Interviewer: The target is the regulatory protein RecX from an Actinomycetes bacterium, possibly just one domain: MDDELAESALATITPEDELVRARALVDRKLISLRCDDREQSARRLVAYLRRRGYGGSIAFTVVSEALDLHDVQMDG

The starting binder is a nanobody, numbered sequentially along its chain: QVQLVETGGGLVQPGGSLRLSCTASGFTDSDAFLTWYRQAPGKQRELVAVIDSDGSFTNYTDSVRGRFTISRDNTKNMVYLQMNSLKPEDTAVYYCNVFGSSSWGQGTQVTVSS

Backbone model:
Amino acid sequence: MDDELAESALATITPEDELVRARALVDRKLISLRCDDREQSARRLVAYLRRRGYGGSIAFTVVSEALDLHDVQMDG
Amino acid sequence: QVQLVETGGGLVQPGGSLRLSCTASGFTDSDAFLTWYRQAPGKQRELVAVIDSDGSFTNYTDSVRGRFTISRDNTKNMVYLQMNSLKPEDTAVYYCNVFGSSSWGQGTQVTVSS
């Protein structure tokens, strides 16, 4: 009905260059990671982004995309 | 393996409140997001709320924003969902989980009925 998540996503999109860079970092890290356990992979990738200074919003978004965690998608 | 125990569900009238609790064990808590999901009859499970490991980031699905509050207590490995201004459409089984995990608990039933 209402697009409150869309407004939140717009706030996340404001640092567009940050998002693009975080995606590239995760894609590269994922190649070397090669872990079968999705929870462990998610933890490692989130930790990796946080050590590089990315906040929780970007980390959640980027890692969700990279690991295809769409069975738990936020509406949007 | 992660073990999840959800509690605090029940029957409540529209406009009422409930506080759900979840004990999550069997995981390392560094940098893990904790989440609440719900599944209404005949629908797919949907993410309701998420919280960062230190609580600095939270987010919510649109239909609950402003009414639900996720919080966590890392000393007890607990995550909570405070649900206010409950509506019939909030009726569902509520589950907590660790981000990325495909292991689910039994959930806790929330029923909002006039």
């Amino acid at each position: 009905m209402d697009d409150e998540l869309a407004e939140s996503a717009l706030a996340t999109i404001t640092p567009e260059d940050e998002l693009v860079r975080a995606r590239a970092l995760v894609d590269r890290k994922l190649i070397s990671l090669r872990c079968d356990d999705r929870e462990q992979s998610a933890r490692r990738l989130v930790a990796y982004l946080r050590r590089r200074g990315y906040g929780g919003s970007i980390a959640f978004t980027v890692v969700s995309e990279a690991l295809d965690l769409h069975d738990v998608q936020m509406d949007g | 393996q992660v073990q999840l125990v959800e509690t605090g569900g029940g029957l409540v009238q529209p406009g009422g409140s409930l506080r759900l609790s979840c004990t999550a064990s069997g995981f390392t808590d560094s940098d893990a997001f904790l989440t609440w999901y719900r599944q209404a009859p005949g629908k797919q499970r949907e993410l309701v709320a998420v919280i960062d490991s230190d609580g600095s980031f939270t987010n919510y699905t649109d239909s609950v924003r402003g009414r639900f509050t996720i919080s966590r207590d890392n000393t007890k490995n607990m995550v909570y969902l405070q649900m206010n201004s409950l509506k019939p459409e909030d009726t569902a089984v509520y589950y907590c989980n660790v981000f990325g995990s495909s292991s689910w608990g039994q959930g806790t039933q929330v029923t909002v009925s006039s």

Where do they meet?

Designer: Mostly on the target's helices. Binder Phe33 in CDR1 and Phe99 in CDR3 share a greasy patch around target Val46 and Phe60, bordered by charged Glu39, Arg43 and Arg50. The nanobody's framework reaches the target's Val72 and Met74 loop. All structures and outcomes here come from comparing computed models, not from measurement.

Interviewer: Is binding worse or better with valine in place of Phe33 and leucine in place of Phe99?

Designer: Far worse, by prediction, with no reliable pose. Both rings lie against target Val46 and Phe60, so shrinking them together probably leaves that patch underfilled.

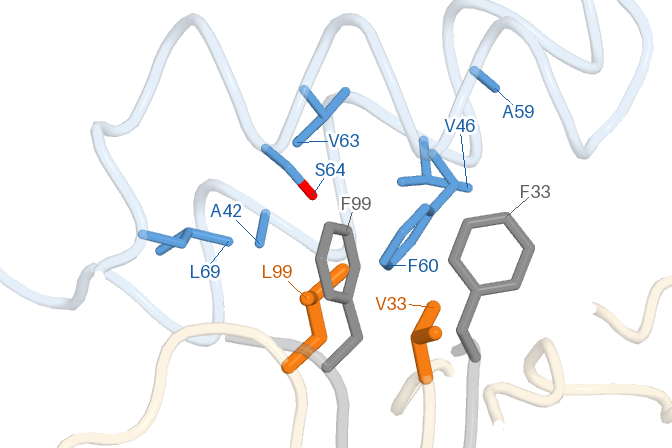
Val33 and Leu99 near target Val46 and Phe60, with old side chains gray, new ones orange and target residues blue. These views use one predicted model apiece and draw its polar contacts as dashes; the text counts only contacts that most of the models share.

Interviewer: Would a mutant with leucine in place of Phe99 and valine in place of Gly100 lose grip?

Designer: Yes, its predicted grip loosens, and its placement is uncertain. Gly100 only grazes target Glu39 and Ala42, and may leave little room for branching.

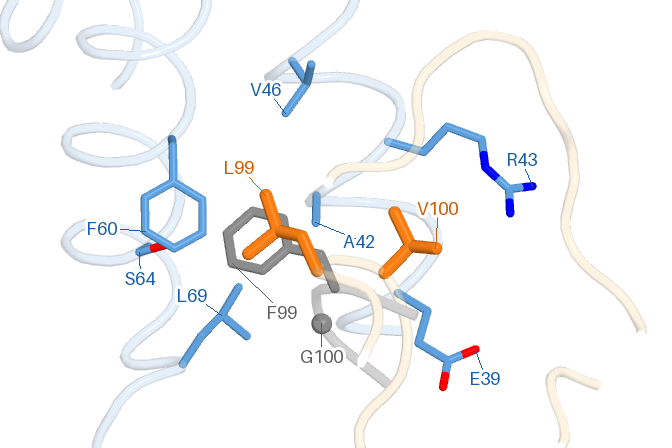
Leu99 and Val100 with target Glu39, Ala42 and Phe60.

Interviewer: With aspartates in place of Ser30 and Val50, would binding get stronger?

Designer: No, it is predicted to weaken greatly, with no dependable pose. Ser30 has no steady contact, but Val50 in CDR2 meets target Phe60, where burying a charge is probably costly.

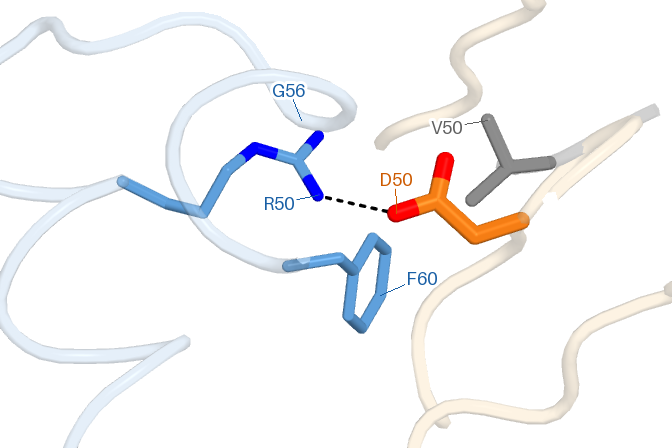
Asp50 with target Arg50, Gly56 and Phe60.

Interviewer: Tell me whether isoleucines in place of Phe33 and Val50 affect binding.

Designer: They seem to: modelled binding weakens. The binder shifts, and Ile50 keeps target Phe60. Ile33 touches target Arg43 and Val46 but loses Gly56, Ala59 and Phe60, suggesting it cannot span what the ring covers.

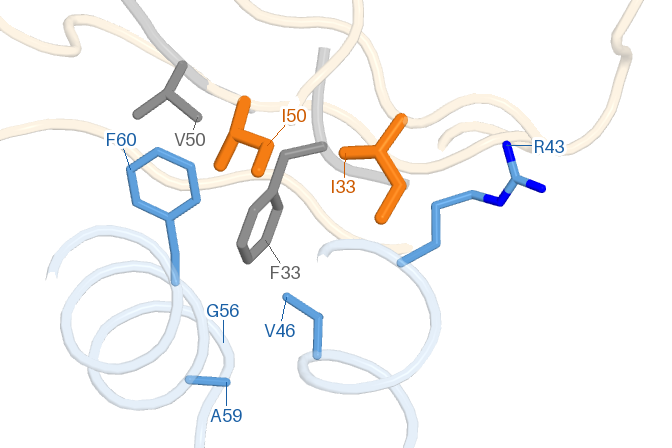
Ile33 and Ile50 with target Arg43, Val46 and Phe60.

Interviewer: With valine in place of Phe33 and threonine in place of Val98, would binding suffer?

Designer: Yes, badly, in the prediction, and no trustworthy pose emerges. Val98 normally rests against target Glu39. Losing the Phe33 ring is again a suspect, though threonine may contribute.

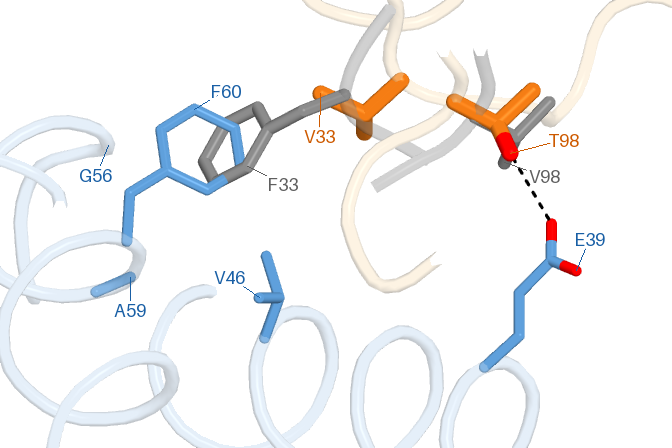
Val33 and Thr98 with target Glu39, Val46 and Phe60.

Interviewer: Worse or better with asparagine in place of Asp52 and lysine in place of Gly100?

Designer: Far worse, as modelled, and the pose is unresolved. Asparagine lacks the charge for Asp52's salt bridge to target Arg50, while lysine brings bulk and positive charge near target Arg38.

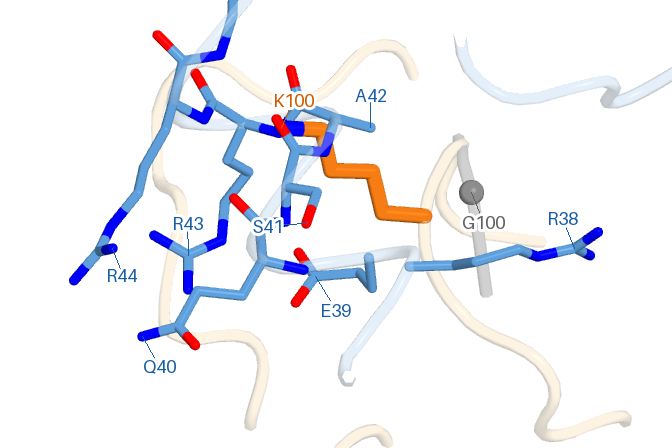
Lys100, laid onto the earlier pose, near target Arg38 and Glu39.

Interviewer: Would glycine in place of Ala32 and histidine in place of Phe57 loosen the grip?

Designer: Yes, greatly, the prediction says, leaving no clear placement. Glycine removes the methyl touching target Arg43, and histidine offers target Gly56 and Ser57 a smaller, more polar ring. Either could matter.

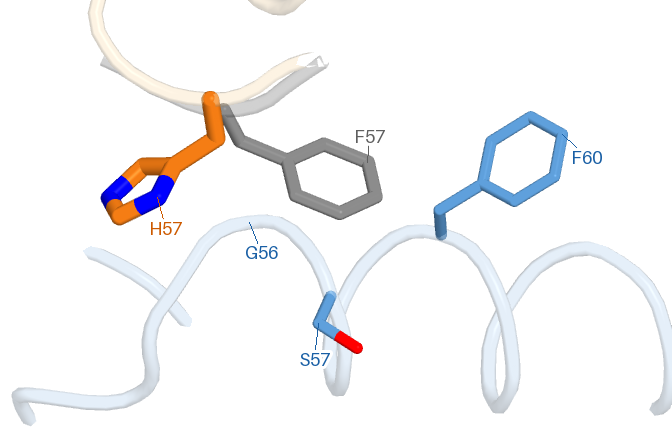
His57, laid onto the earlier pose, with target Gly56, Ser57 and Phe60.

Interviewer: Would isoleucine in place of Asn59 and leucine in place of Phe99 strengthen binding?

Designer: No, it is expected to weaken instead. The binder shifts, and position 59 trades target Met74 for Phe60. Leu99 keeps target Ala42, Phe60 and Leu69 but misses Val46, Val63 and Ser64, and CDR3 stops packing against Glu39.

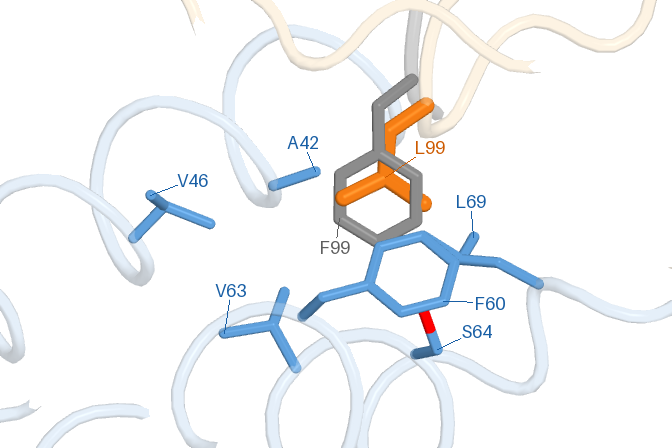
Leu99 among target Ala42, Phe60 and Leu69.

Interviewer: Do leucine in place of Val50 and threonine in place of Ser101 affect binding?

Designer: They seem to: predicted binding weakens sharply, with no settled pose. Both add bulk at existing contacts, with target Phe60 and Glu39 respectively. Crowding is possible, but the contacts don't establish it.

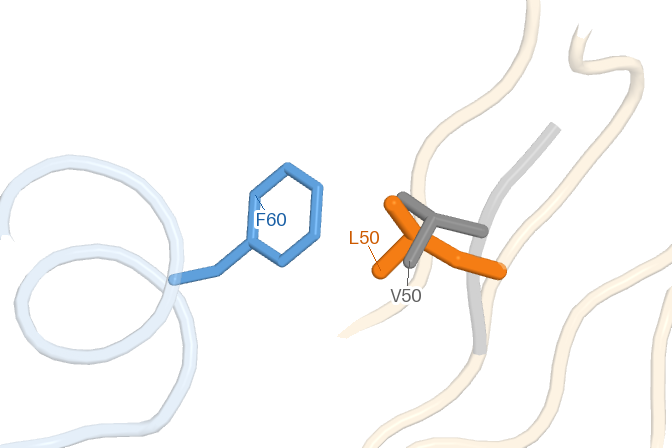
Leu50 beside target Phe60.

Interviewer: Would binding suffer with leucine in place of Phe57 and aspartate in place of Asn59?

Designer: Yes, severely, by prediction, and the placement is doubtful. The mutant removes a flat ring from target Gly56 and Ser57 and puts a charge by greasy Met74. Both are plausible costs.

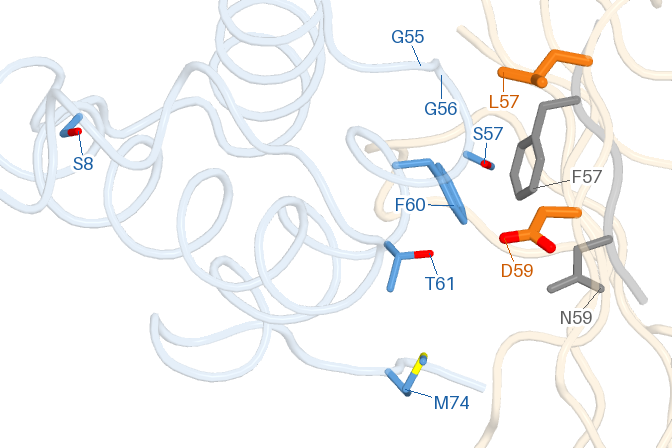
Leu57 and Asp59 with target Gly56, Ser57 and Met74.

Interviewer: Worse or better with glycine in place of Asp52 and leucine in place of Phe99?

Designer: Neither; predicted binding is about unchanged. The salt bridge to target Arg50 goes and Leu99 covers less, while binder Gly100 gains a backbone hydrogen bond with target Glu39. That may compensate. Apparently neither Asp52 nor Phe99 is indispensable.

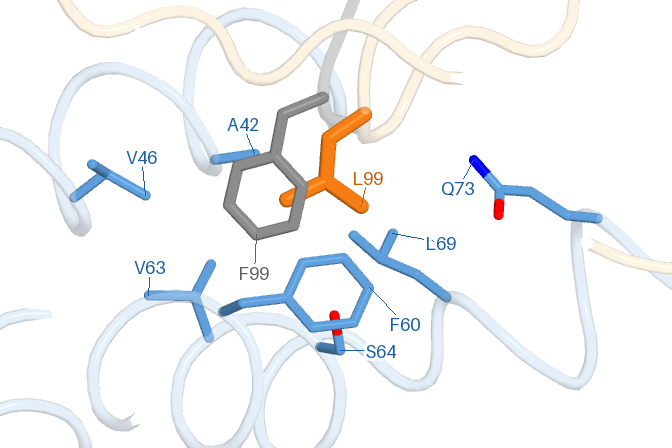
Leu99 with target Ala42, Phe60 and Leu69.

Interviewer: Would a mutant with aspartate in place of Ser30 and asparagine in place of Phe57 lose grip?

Designer: Yes, its modelled grip is far looser and its pose unreliable. Since Ser30 has no steady contact, I suspect the ring's loss from target Gly56 and Ser57, though Asp30 isn't cleared.

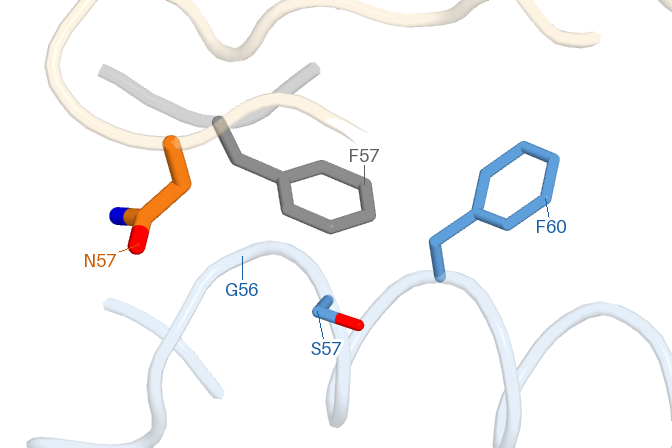
Asn57 with target Gly56, Ser57 and Phe60.

Interviewer: Would tyrosine in place of Phe99 and arginine in place of Ser101 make binding stronger?

Designer: No, it is predicted to stay about the same. Tyr99 keeps the ring's contacts and adds hydrogen bonds to target Ser64 and the Phe60 backbone, while Arg101 forms a salt bridge with target Glu39. Those bonds may only repay the cost of shedding water.

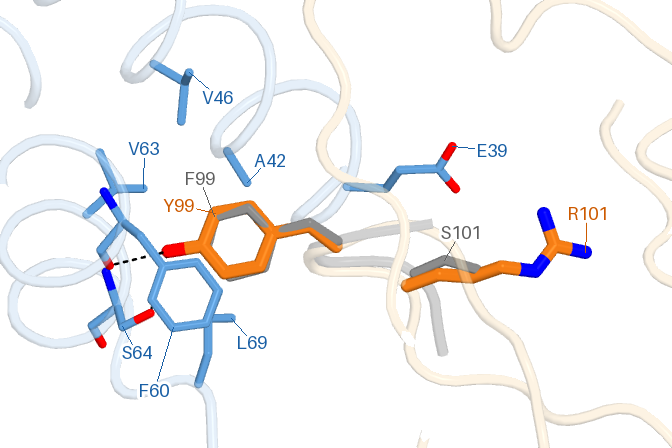
Tyr99 and Arg101 with target Glu39, Phe60 and Ser64.

Interviewer: Tell me whether phenylalanine in place of Asp31 and leucine in place of Phe57 affect binding.

Designer: They seem to: computed binding weakens, without a clear pose. Asp31 only brushes target Arg43, Val46 and Ala47. Whatever a ring does there, this mutant again lacks one at 57.

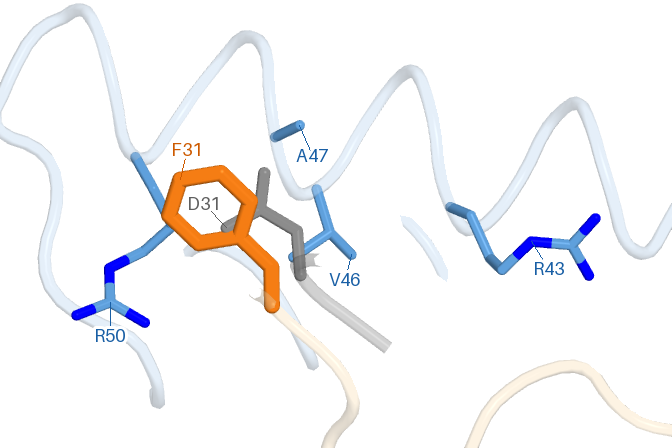
Phe31 near target Arg43, Val46 and Ala47.

Interviewer: Would binding suffer with lysine in place of Asp31 and threonine in place of Phe99?

Designer: Yes, heavily, in the model, with no credible placement. Lysine may repel target Arg43, and threonine is probably too small and polar for the pocket around target Phe60.

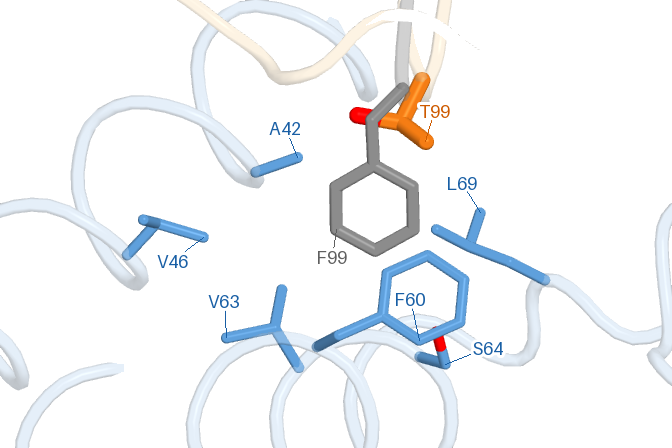
Thr99, laid onto the earlier pose, among target Val46, Phe60 and Leu69.

Interviewer: Worse or better with methionine in place of Leu34 and tryptophan in place of Phe57?

Designer: Better, by prediction, so this becomes the best design so far. Trp57 keeps target Gly56 and Ser57 and also reaches Phe60, and binder Phe27 picks up target Arg43. Position 34 has no steady contact either way. The broader ring is the likelier cause, though Met34 could help indirectly.

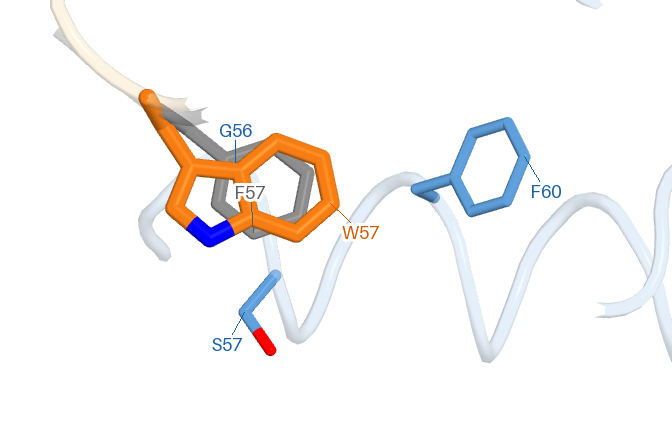
Trp57 against target Gly56, Ser57 and Phe60.

Interviewer: Building on that, would phenylalanine in place of Asp29 and histidine in place of Asp31 loosen the grip?

Designer: No, the predicted grip tightens, and both mutations carry forward. Asp29's salt bridge to target Arg43 disappears and Phe29 finds no steady partner, but His31 packs against that arginine, which Asp31 doesn't in the parent. Binder Val2 gains target Glu39, Phe33 gains target Arg50, and binder Ser56 replaces Ser53 in hydrogen bonding to Arg50. The benefit may come from this wider resettling.

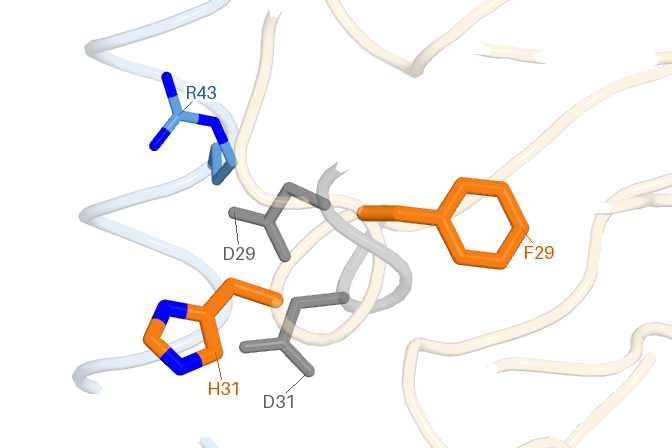
Phe29 and His31 with target Arg43.

Interviewer: If the best design so far carried aspartate in place of His31 and glutamate in place of Ser101, would binding get stronger?

Designer: No, predicted binding stays about the same, so neither is kept. Position 31 moves from target Arg43 to Ala47, and Glu101 only skims target Glu39 and Arg43. Binder Val98 switches from Glu39 to Arg43, Val2 leaves Glu39, and Gly100 loses a backbone hydrogen bond to target Arg38. The contacts don't explain the tie, but His31 seems dispensable.

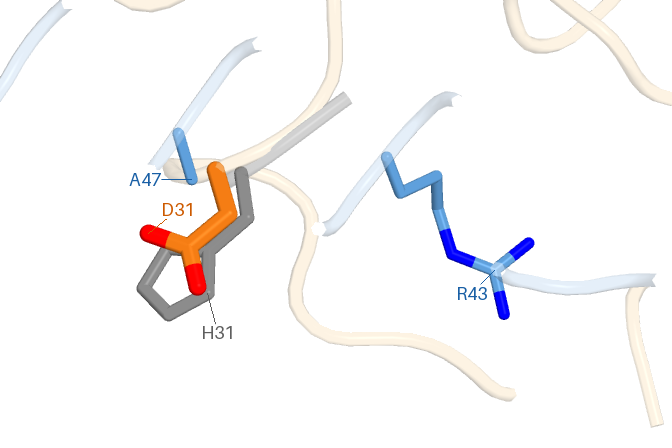
Asp31 with target Arg43 and Ala47.

Interviewer: Do histidine in place of Phe27 and serine in place of His31 affect binding?

Designer: They seem to: modelled binding weakens. Ser31 still touches target Arg43, but His27 loses Phe27's light contact with it and Glu39. Binder Val2, Ala32 and Phe33 each lose a contact, although Leu47 gains target Phe60. Phe27 may help brace CDR1.

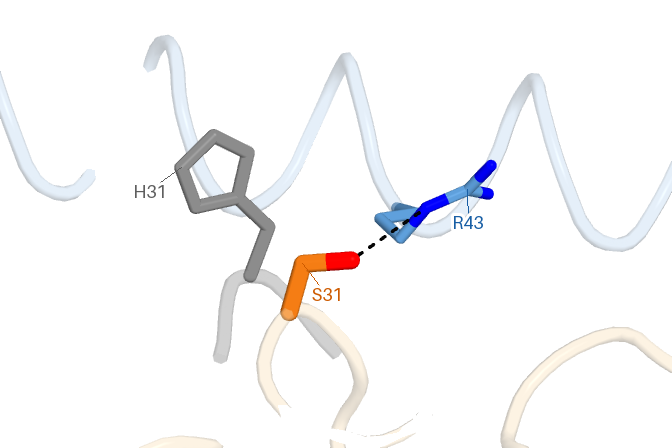
Ser31 beside target Arg43.

Interviewer: Which design comes out best overall?

Designer: The one with Phe29, His31, Met34 and Trp57, predicted to bind far better than the start, in a confidently modelled pose: QVQLVETGGGLVQPGGSLRLSCTASGFTFSHAFMTWYRQAPGKQRELVAVIDSDGSWTNYTDSVRGRFTISRDNTKNMVYLQMNSLKPEDTAVYYCNVFGSSSWGQGTQVTVSS

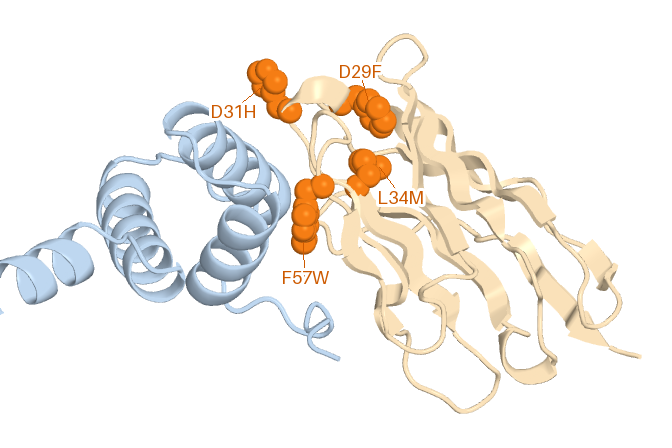
The final complex, target pale blue and binder pale orange, with changed side chains as orange spheres.

Interviewer: What does this target want from a binder?

Designer: The predictions favor broad hydrophobic cover around target Val46 and Phe60: phenylalanine at binder 33, tryptophan at 57, valine at 50, and phenylalanine or tyrosine at 99, where leucine is tolerated in only one pairing. At the rim, the favored design sets binder Asp52, Asp54 and Ser56 against target Arg50, His31 and Ala32 against target Arg43, and Leu47 and Asn59 against target Met74, though extra salt bridges guarantee nothing.

The predictions disfavor smaller side chains at 33 or 57, charge at 50, threonine at 99 and bulk at Gly100. Because every mutation comes paired with another, these individual preferences remain inferences.